The target is an ApeI dehydratase-like domain-containing protein from Photobacterium.

Target sequence: MNRKAPTLLSSHIVDHHAVITLCVDHDLDDFKGHFSTFALLPGVSQIDWAVHFASHYFSDMPTEFKGMDVIKFQQPILPNTTITLTLEWVADKQKLHFNFSSLTPENETIIHSSGKITMGIAA

Starting minibinder: MNAFAQLAFDVTVRVVRLLKSQGIDIEVLVIFRLGDEERRYIPKNEAQLRRVFESYEGGDIEFRFTPLN

Predicted complex (target, then binder):
């Protein structure tokens, strides 16, 4: 059976700010072909998930990808990680801010990735 | 290519190709940060971009996209 979405564990949305906890299930289709000896969540999947959840929670956010300013990848996201996706839609700048983070057993934050996506209206 | 570098390279290629298909030329700045060291690259094409990511030796990967006219 094809697995196309991570498991949503929790979500907390206030205005244009969302904190979403996901399980990065090991059987997600995203891992197929990425990479045969060492599975990592693809960078494009991280961006796709950020846009997907933001579009779902921020109904006034436009839907067209227009570009990105800055992308940082700091730590790979491994299968079965409990990952926190933090989203902020900054409407006056047309920027979707995102980051993926997780907690160590000692409750210390690991930052996996972050970036700023420009969203707009189709021409 | 290191797997982490590959995942960043794939994002960069996808974005550059998408924006070029829309008639937007972009400059890509790639930054590798490891310890106290920072290395910056401005690849001019996809082949140079690949060589930049093939040179990755660990640490943080940052990249920025700037439109050119």
């Amino acid at each position: 059976m094809n697995r196309k979405a991570p498991t949503l564990l929790s979500s907390h949305i206030v205005d244009h700010h969302a904190v979403i906890t996901l399980c990065v299930d090991h059987d997600l289709d995203d891992f197929k072909g990425h990479f045969s000896t060492f599975a990592l969540l693809p960078g494009v999947s991280q961006i796709d998930w950020a846009v997907h959840f933001a579009s779902h929670y921020f109904s006034d956010m436009p839907t067209e990808f227009k570009g990105m300013d800055v992308i940082k990848f700091q730590q790979p996201i491994l299968p079965n990680t409990t990952i926190t996706l933090t989203l902020e839609w900054v409407a006056d700048k047309q920027k979707l801010h995102f980051n993926f983070s997780s907690l160590t057993p000692e409750n210390e934050t690991i930052i996996h990735s972050s970036g700023k996506i420009t969203m707009g209206i189709a021409a | 290519m290191n797997a982490f570098a590959q995942l960043a390279f794939d994002v960069t290629v996808r974005v550059v190709r998408l924006l070029k298909s829309q008639g937007i030329d972009i400059e890509v700045l790639v930054i590798f940060r490891l310890g106290d060291e920072e290395r910056r690259y401005i690849p001019k094409n996809e082949a140079q971009l690949r060589r930049v990511f093939e040179s990755y030796e660990g640490g943080d990967i940052e990249f920025r996209f700037t439109p050119l006219n």

All structures and binding effects described here, however believable, are predicted rather than measured.

What does E62D do to the starting design, our first parent? Binder E62, on strand 3, lies against target V70 and K72. The design is far inferior by the score. It has no reliable placement on the target, which suggests that keeping the charge is not enough when the side chain is shortened.

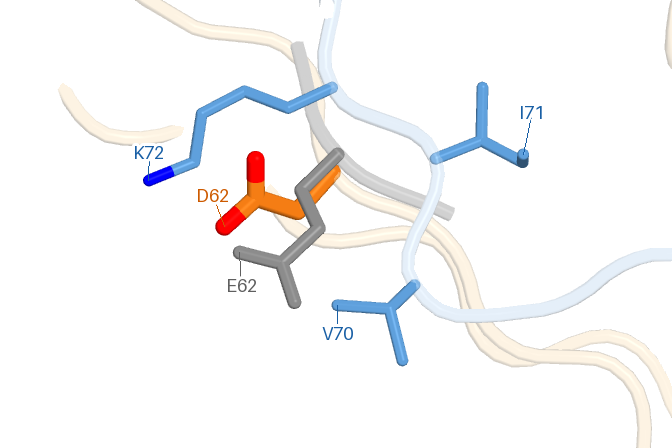
E62D beside target V70, I71 and K72, with the old side chain gray, the new one orange and target residues blue. Throughout, dashed lines are the polar contacts of just the one model drawn; the text counts only contacts that most of the models share.

How does A8W fare on helix 1, where the binder's alanine touches target F73? By the score, it is far inferior to the parent. No dependable binding arrangement emerges, probably because tryptophan cannot fit the space an alanine occupies.

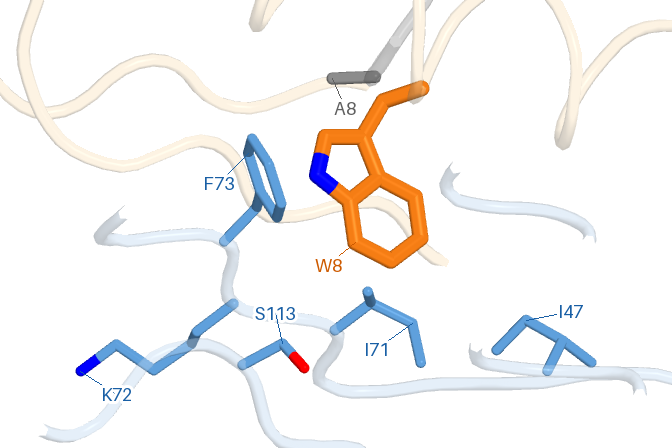
A8W among target I47, I71, K72, F73 and S113.

What about E62W, replacing the glutamate next to target V70 and K72? The result is far inferior by the score. Tryptophan keeps only the K72 contact, while binder R64 loses target V70 and binder V11 loses target I47. A new backbone hydrogen bond (binder F63 to target V70) and salt bridge (binder R64 to target D69) do not compensate. Glutamate's reach seems to suit this site better than a shorter or bulkier side chain.

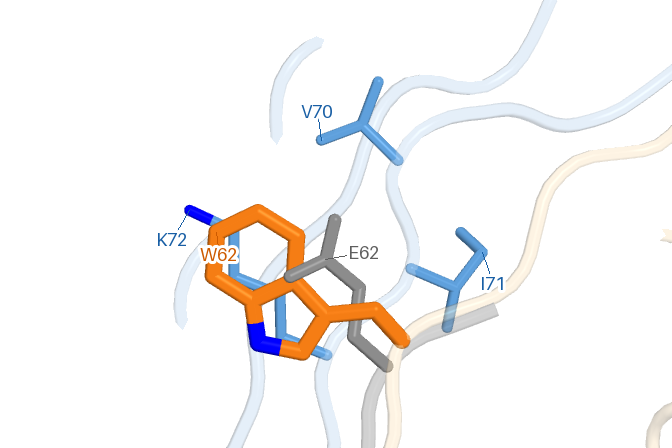
E62W with target V70, I71 and K72.

Does I26V matter, at a strand 1 position with no steady target contact? The design is level with the parent by the score. Valine stays clear of the target too, which likely explains the tie, although binder R64 picks up a contact with target D69. The parent is unchanged.

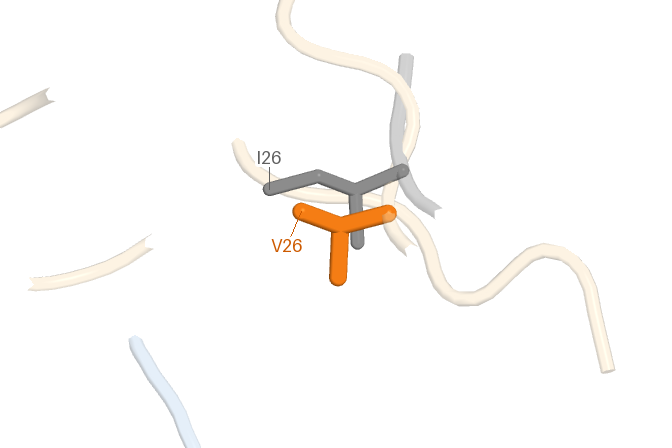
I26V, with no target residue near enough to draw.

What happens with L7M on helix 1, where leucine rests against target P42, G43 and F73? This design is far superior by the score and becomes the parent. Methionine keeps those neighbors and also reaches target loop residues H34 and L40, so its long, flexible chain probably fills the pocket more fully. Elsewhere, binder A3 gains target F38 and binder F65 gains target I71, while binder V11 loses target I47 and binder R33 approaches the like-charged target K72.

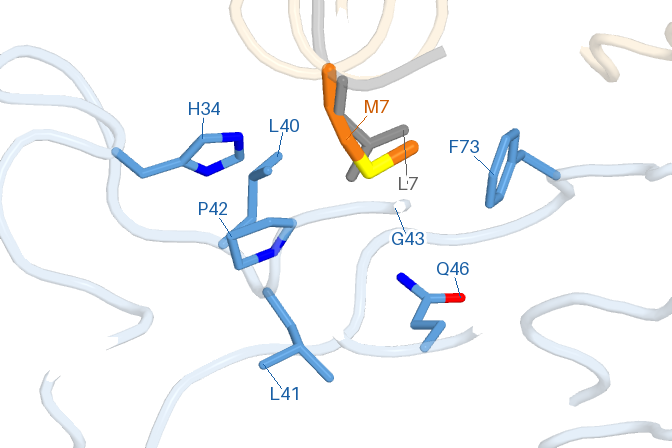
L7M among target H34, L40, P42, G43 and F73.

What is the effect of F4A, given that this helix 1 phenylalanine lies along target F73, Q74, Q75 and P76? By the score, the design is far inferior. Its position on the target becomes uncertain, presumably because a methyl group cannot replace the ring's broad contact surface.

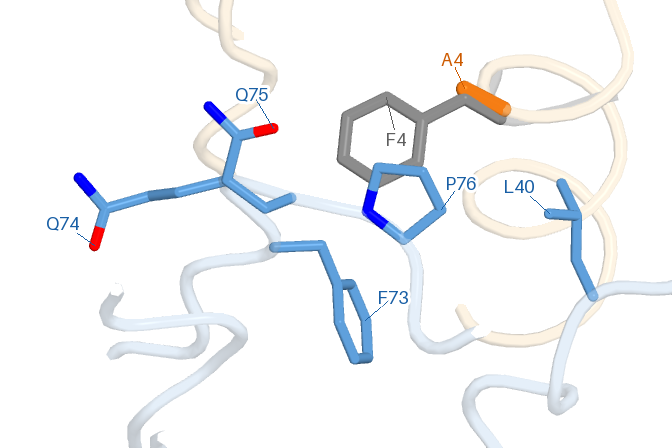
F4A beside target F73, Q74, Q75 and P76.

How does R64F compare, on strand 3 where arginine touches target V70? It is about equal to the parent by the score and is not kept. Phenylalanine meets the same valine, suggesting that this contact needs no positive charge.

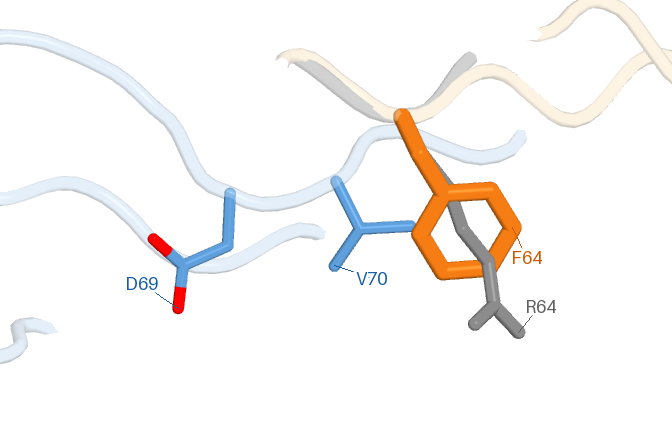
R64F next to target D69 and V70.

And F4V, which puts valine in place of the ring spanning target F73 through P76? It is far inferior by the score. Valine reaches only P76. Binder A3 also loses target F38, binder M7 loses target H34, and the backbone bond from binder F65 to target D69 disappears as one forms from binder F63 to target V70. A small hydrophobic residue seems unable to seat the binder as the ring does.

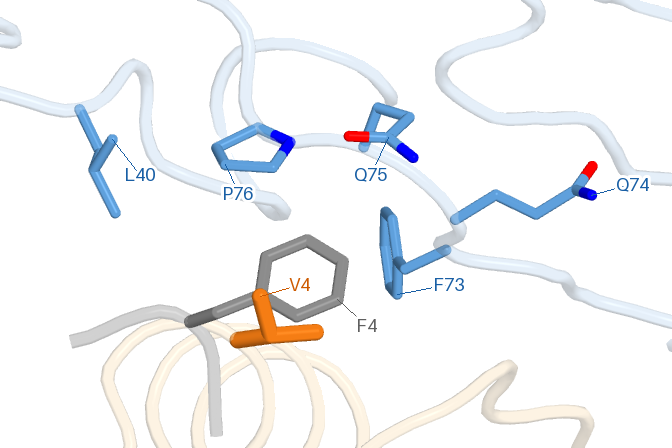
F4V with target F73, Q74, Q75 and P76.

What does M7F do in the pocket where methionine meets target H34, L40, P42, G43 and F73? The design is far inferior by the score, and no trustworthy complex is predicted. Taken with leucine's result, this suggests that the pocket favors a slender, flexible chain over a branched one or a rigid ring.

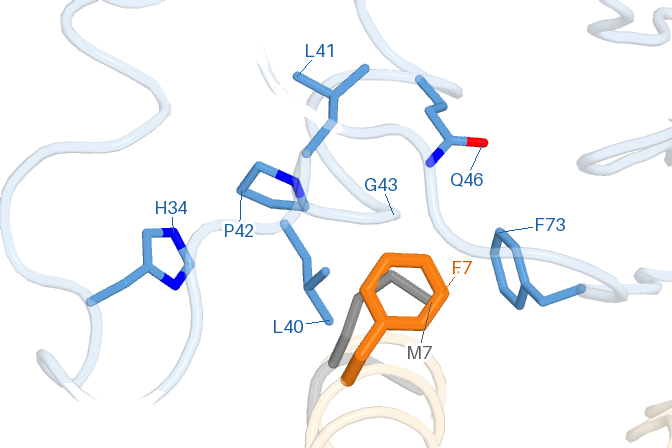
M7F among target H34, L40, P42, G43 and F73.

Does Q6E change anything where the helix 1 glutamine touches target F35? By the score it is a tie, and the parent stays. Glutamate keeps the contact, probably because its shape is so similar.

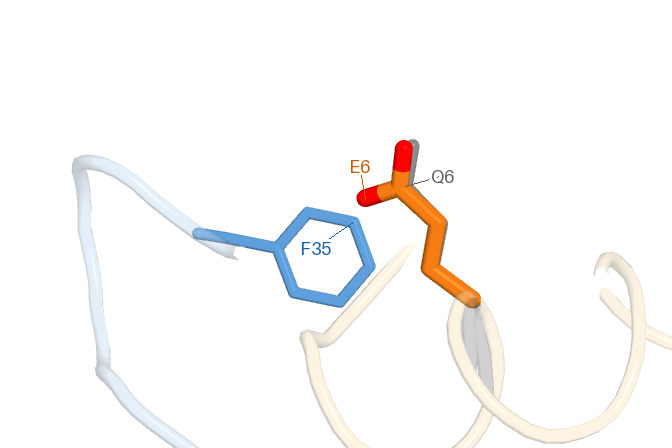
Q6E beside target F35.

What comes of V11T, at the helix 1 valine facing target G43, V44 and F73? The design is superior by the score and becomes the parent, carrying M7 along. Threonine still touches G43 and F73 and hydrogen-bonds to the G43 backbone. A hydroxyl on a valine-sized side chain plausibly suits that polar spot, though a new hydrogen bond from binder Q22 to the backbone of target F65 may also contribute.

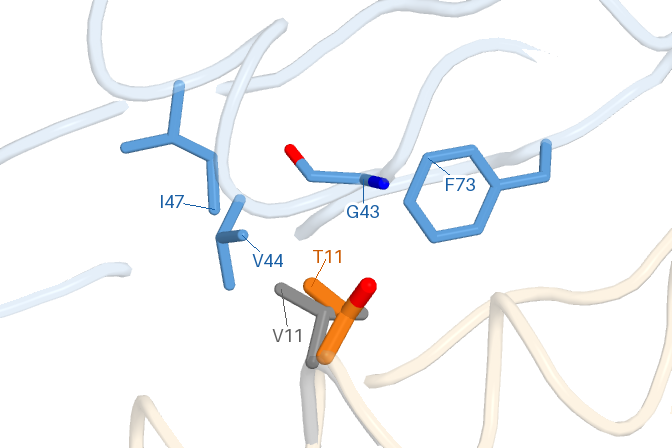
V11T with target G43, V44, I47 and F73.

How about R14F, a helical turn further on, where arginine leans against target V44? It is comparable to the parent by the score and is not adopted. The ring keeps the V44 contact, but binder T11 loses its hydrogen bond to target G43. Either the ring offsets that loss, or the bond is only part of threonine's advantage.

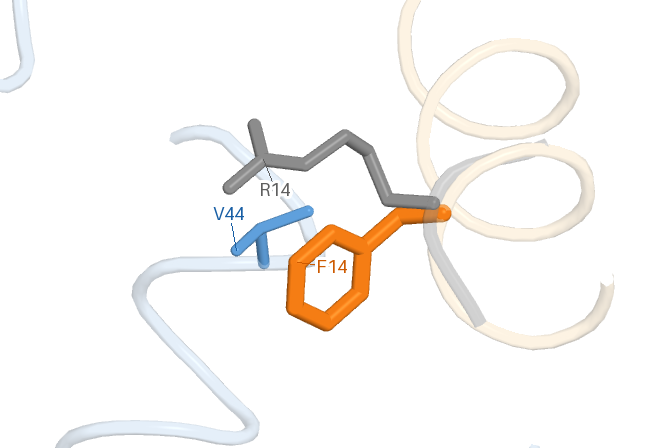
R14F next to target V44.

What follows from D60R on strand 3, where aspartate now touches target K72 and Q74 and forms a salt bridge with the lysine? The design is inferior by the score. Arginine keeps Q74 but puts a positive charge near K72. Trading attraction for repulsion is the likely cost, even though binder R33 is no longer close to that lysine.

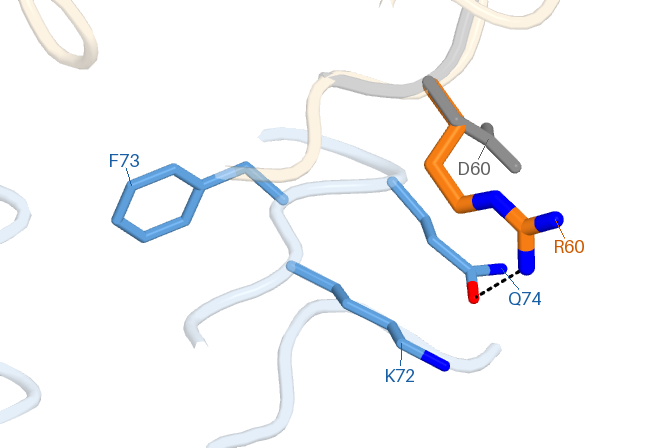
D60R beside target K72, F73 and Q74.

Where does F4E land, swapping the ring against target F73 through P76 for an acid? By the score, it is far inferior to the parent. The binder cannot be placed with any certainty. Like alanine and valine, glutamate lacks the wide nonpolar face this patch appears to need.

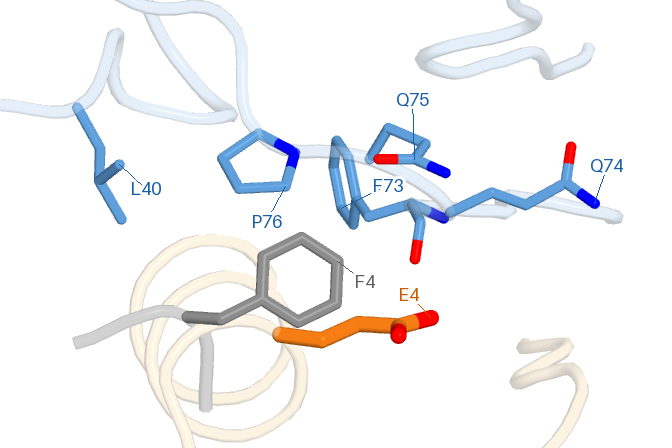
F4E with target F73, Q74, Q75 and P76.

What does F63V do on strand 3, where the ring contacts target I71 and F73 and the backbone hydrogen-bonds to I71? This design is superior by the score, so V63 joins M7 and T11 in the parent. The backbone bond survives, but the side-chain contacts go, as does the contact between binder E62 and target K72. The contacts do not explain the gain, though a β-branched residue may favor the strand conformation.

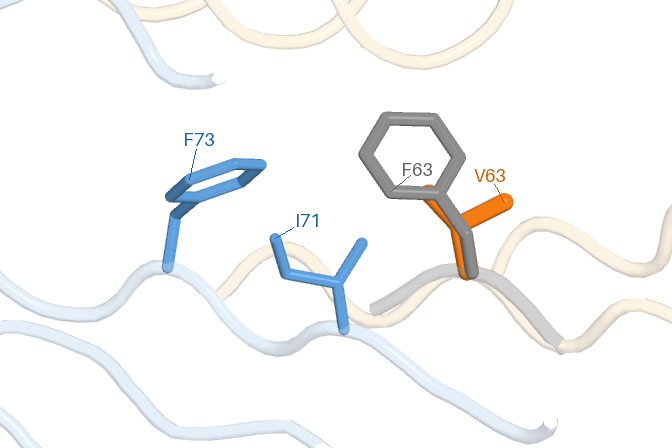
F63V beside target I71 and F73.

How does Q22L play out, given that this helix 1 glutamine hydrogen-bonds to the backbone of target F65? It is on a par with the parent by the score, and glutamine stays. Leucine rests against target F65 and K66 instead, so nonpolar contact may roughly repay the lost bond.

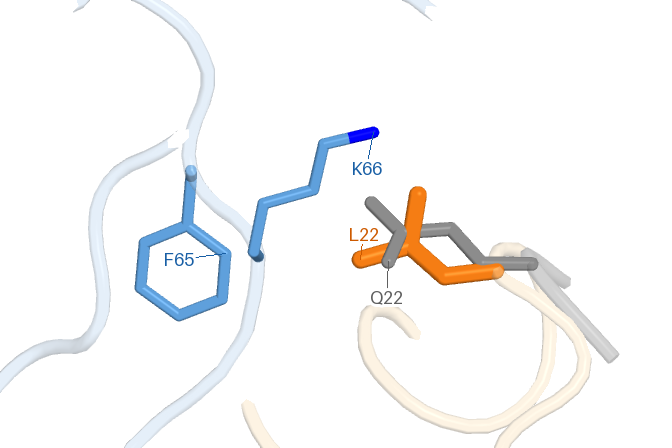
Q22L with target F65 and K66.

Does A47E register, on helix 2 where alanine has no lasting contact with the target? The design is essentially unchanged by the score and is not kept. Glutamate makes no steady contact either, which probably accounts for the result.

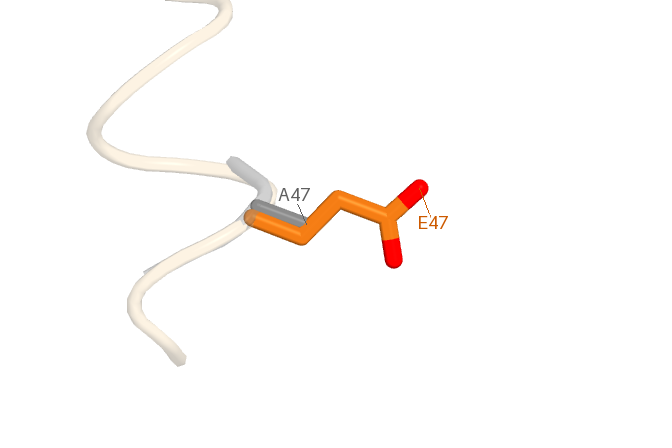
A47E, with no target residue close enough to show.

The best design overall combines L7M, V11T and F63V. It is far superior to the start by the score, and its interface is predicted with confidence.

Final sequence: MNAFAQMAFDTTVRVVRLLKSQGIDIEVLVIFRLGDEERRYIPKNEAQLRRVFESYEGGDIEVRFTPLN

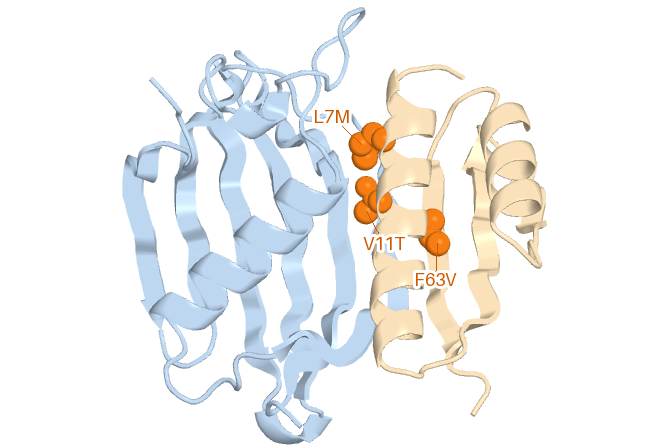
The final complex, with the target pale blue, the binder pale orange and side chains that differ from the start as orange spheres.

For this target, the predictions favor a binder that fits helix 1 closely around target F73 and the neighboring loops. That means a broad aromatic ring at binder position 4, a flexible methionine at 7, a small residue at 8 and a threonine at 11, within reach of the target's G43 backbone. They also favor pairing strand 3 with the target's strand, through backbone hydrogen bonds from binder I61, V63 and F65 to target F73, I71 and D69. Along that strand, the preferred side chains are aspartate at 60, near target K72, glutamate at 62 and valine at 63.

Binder positions 6, 14, 22, 26, 47 and 64 each tolerate the one substitution tried, without clear benefit. The changes to avoid, for their predicted cost to binding, are a small or charged residue at 4, a bulky ring at 7, 8 or 62, a shortened acid at 62, and a positive charge at 60.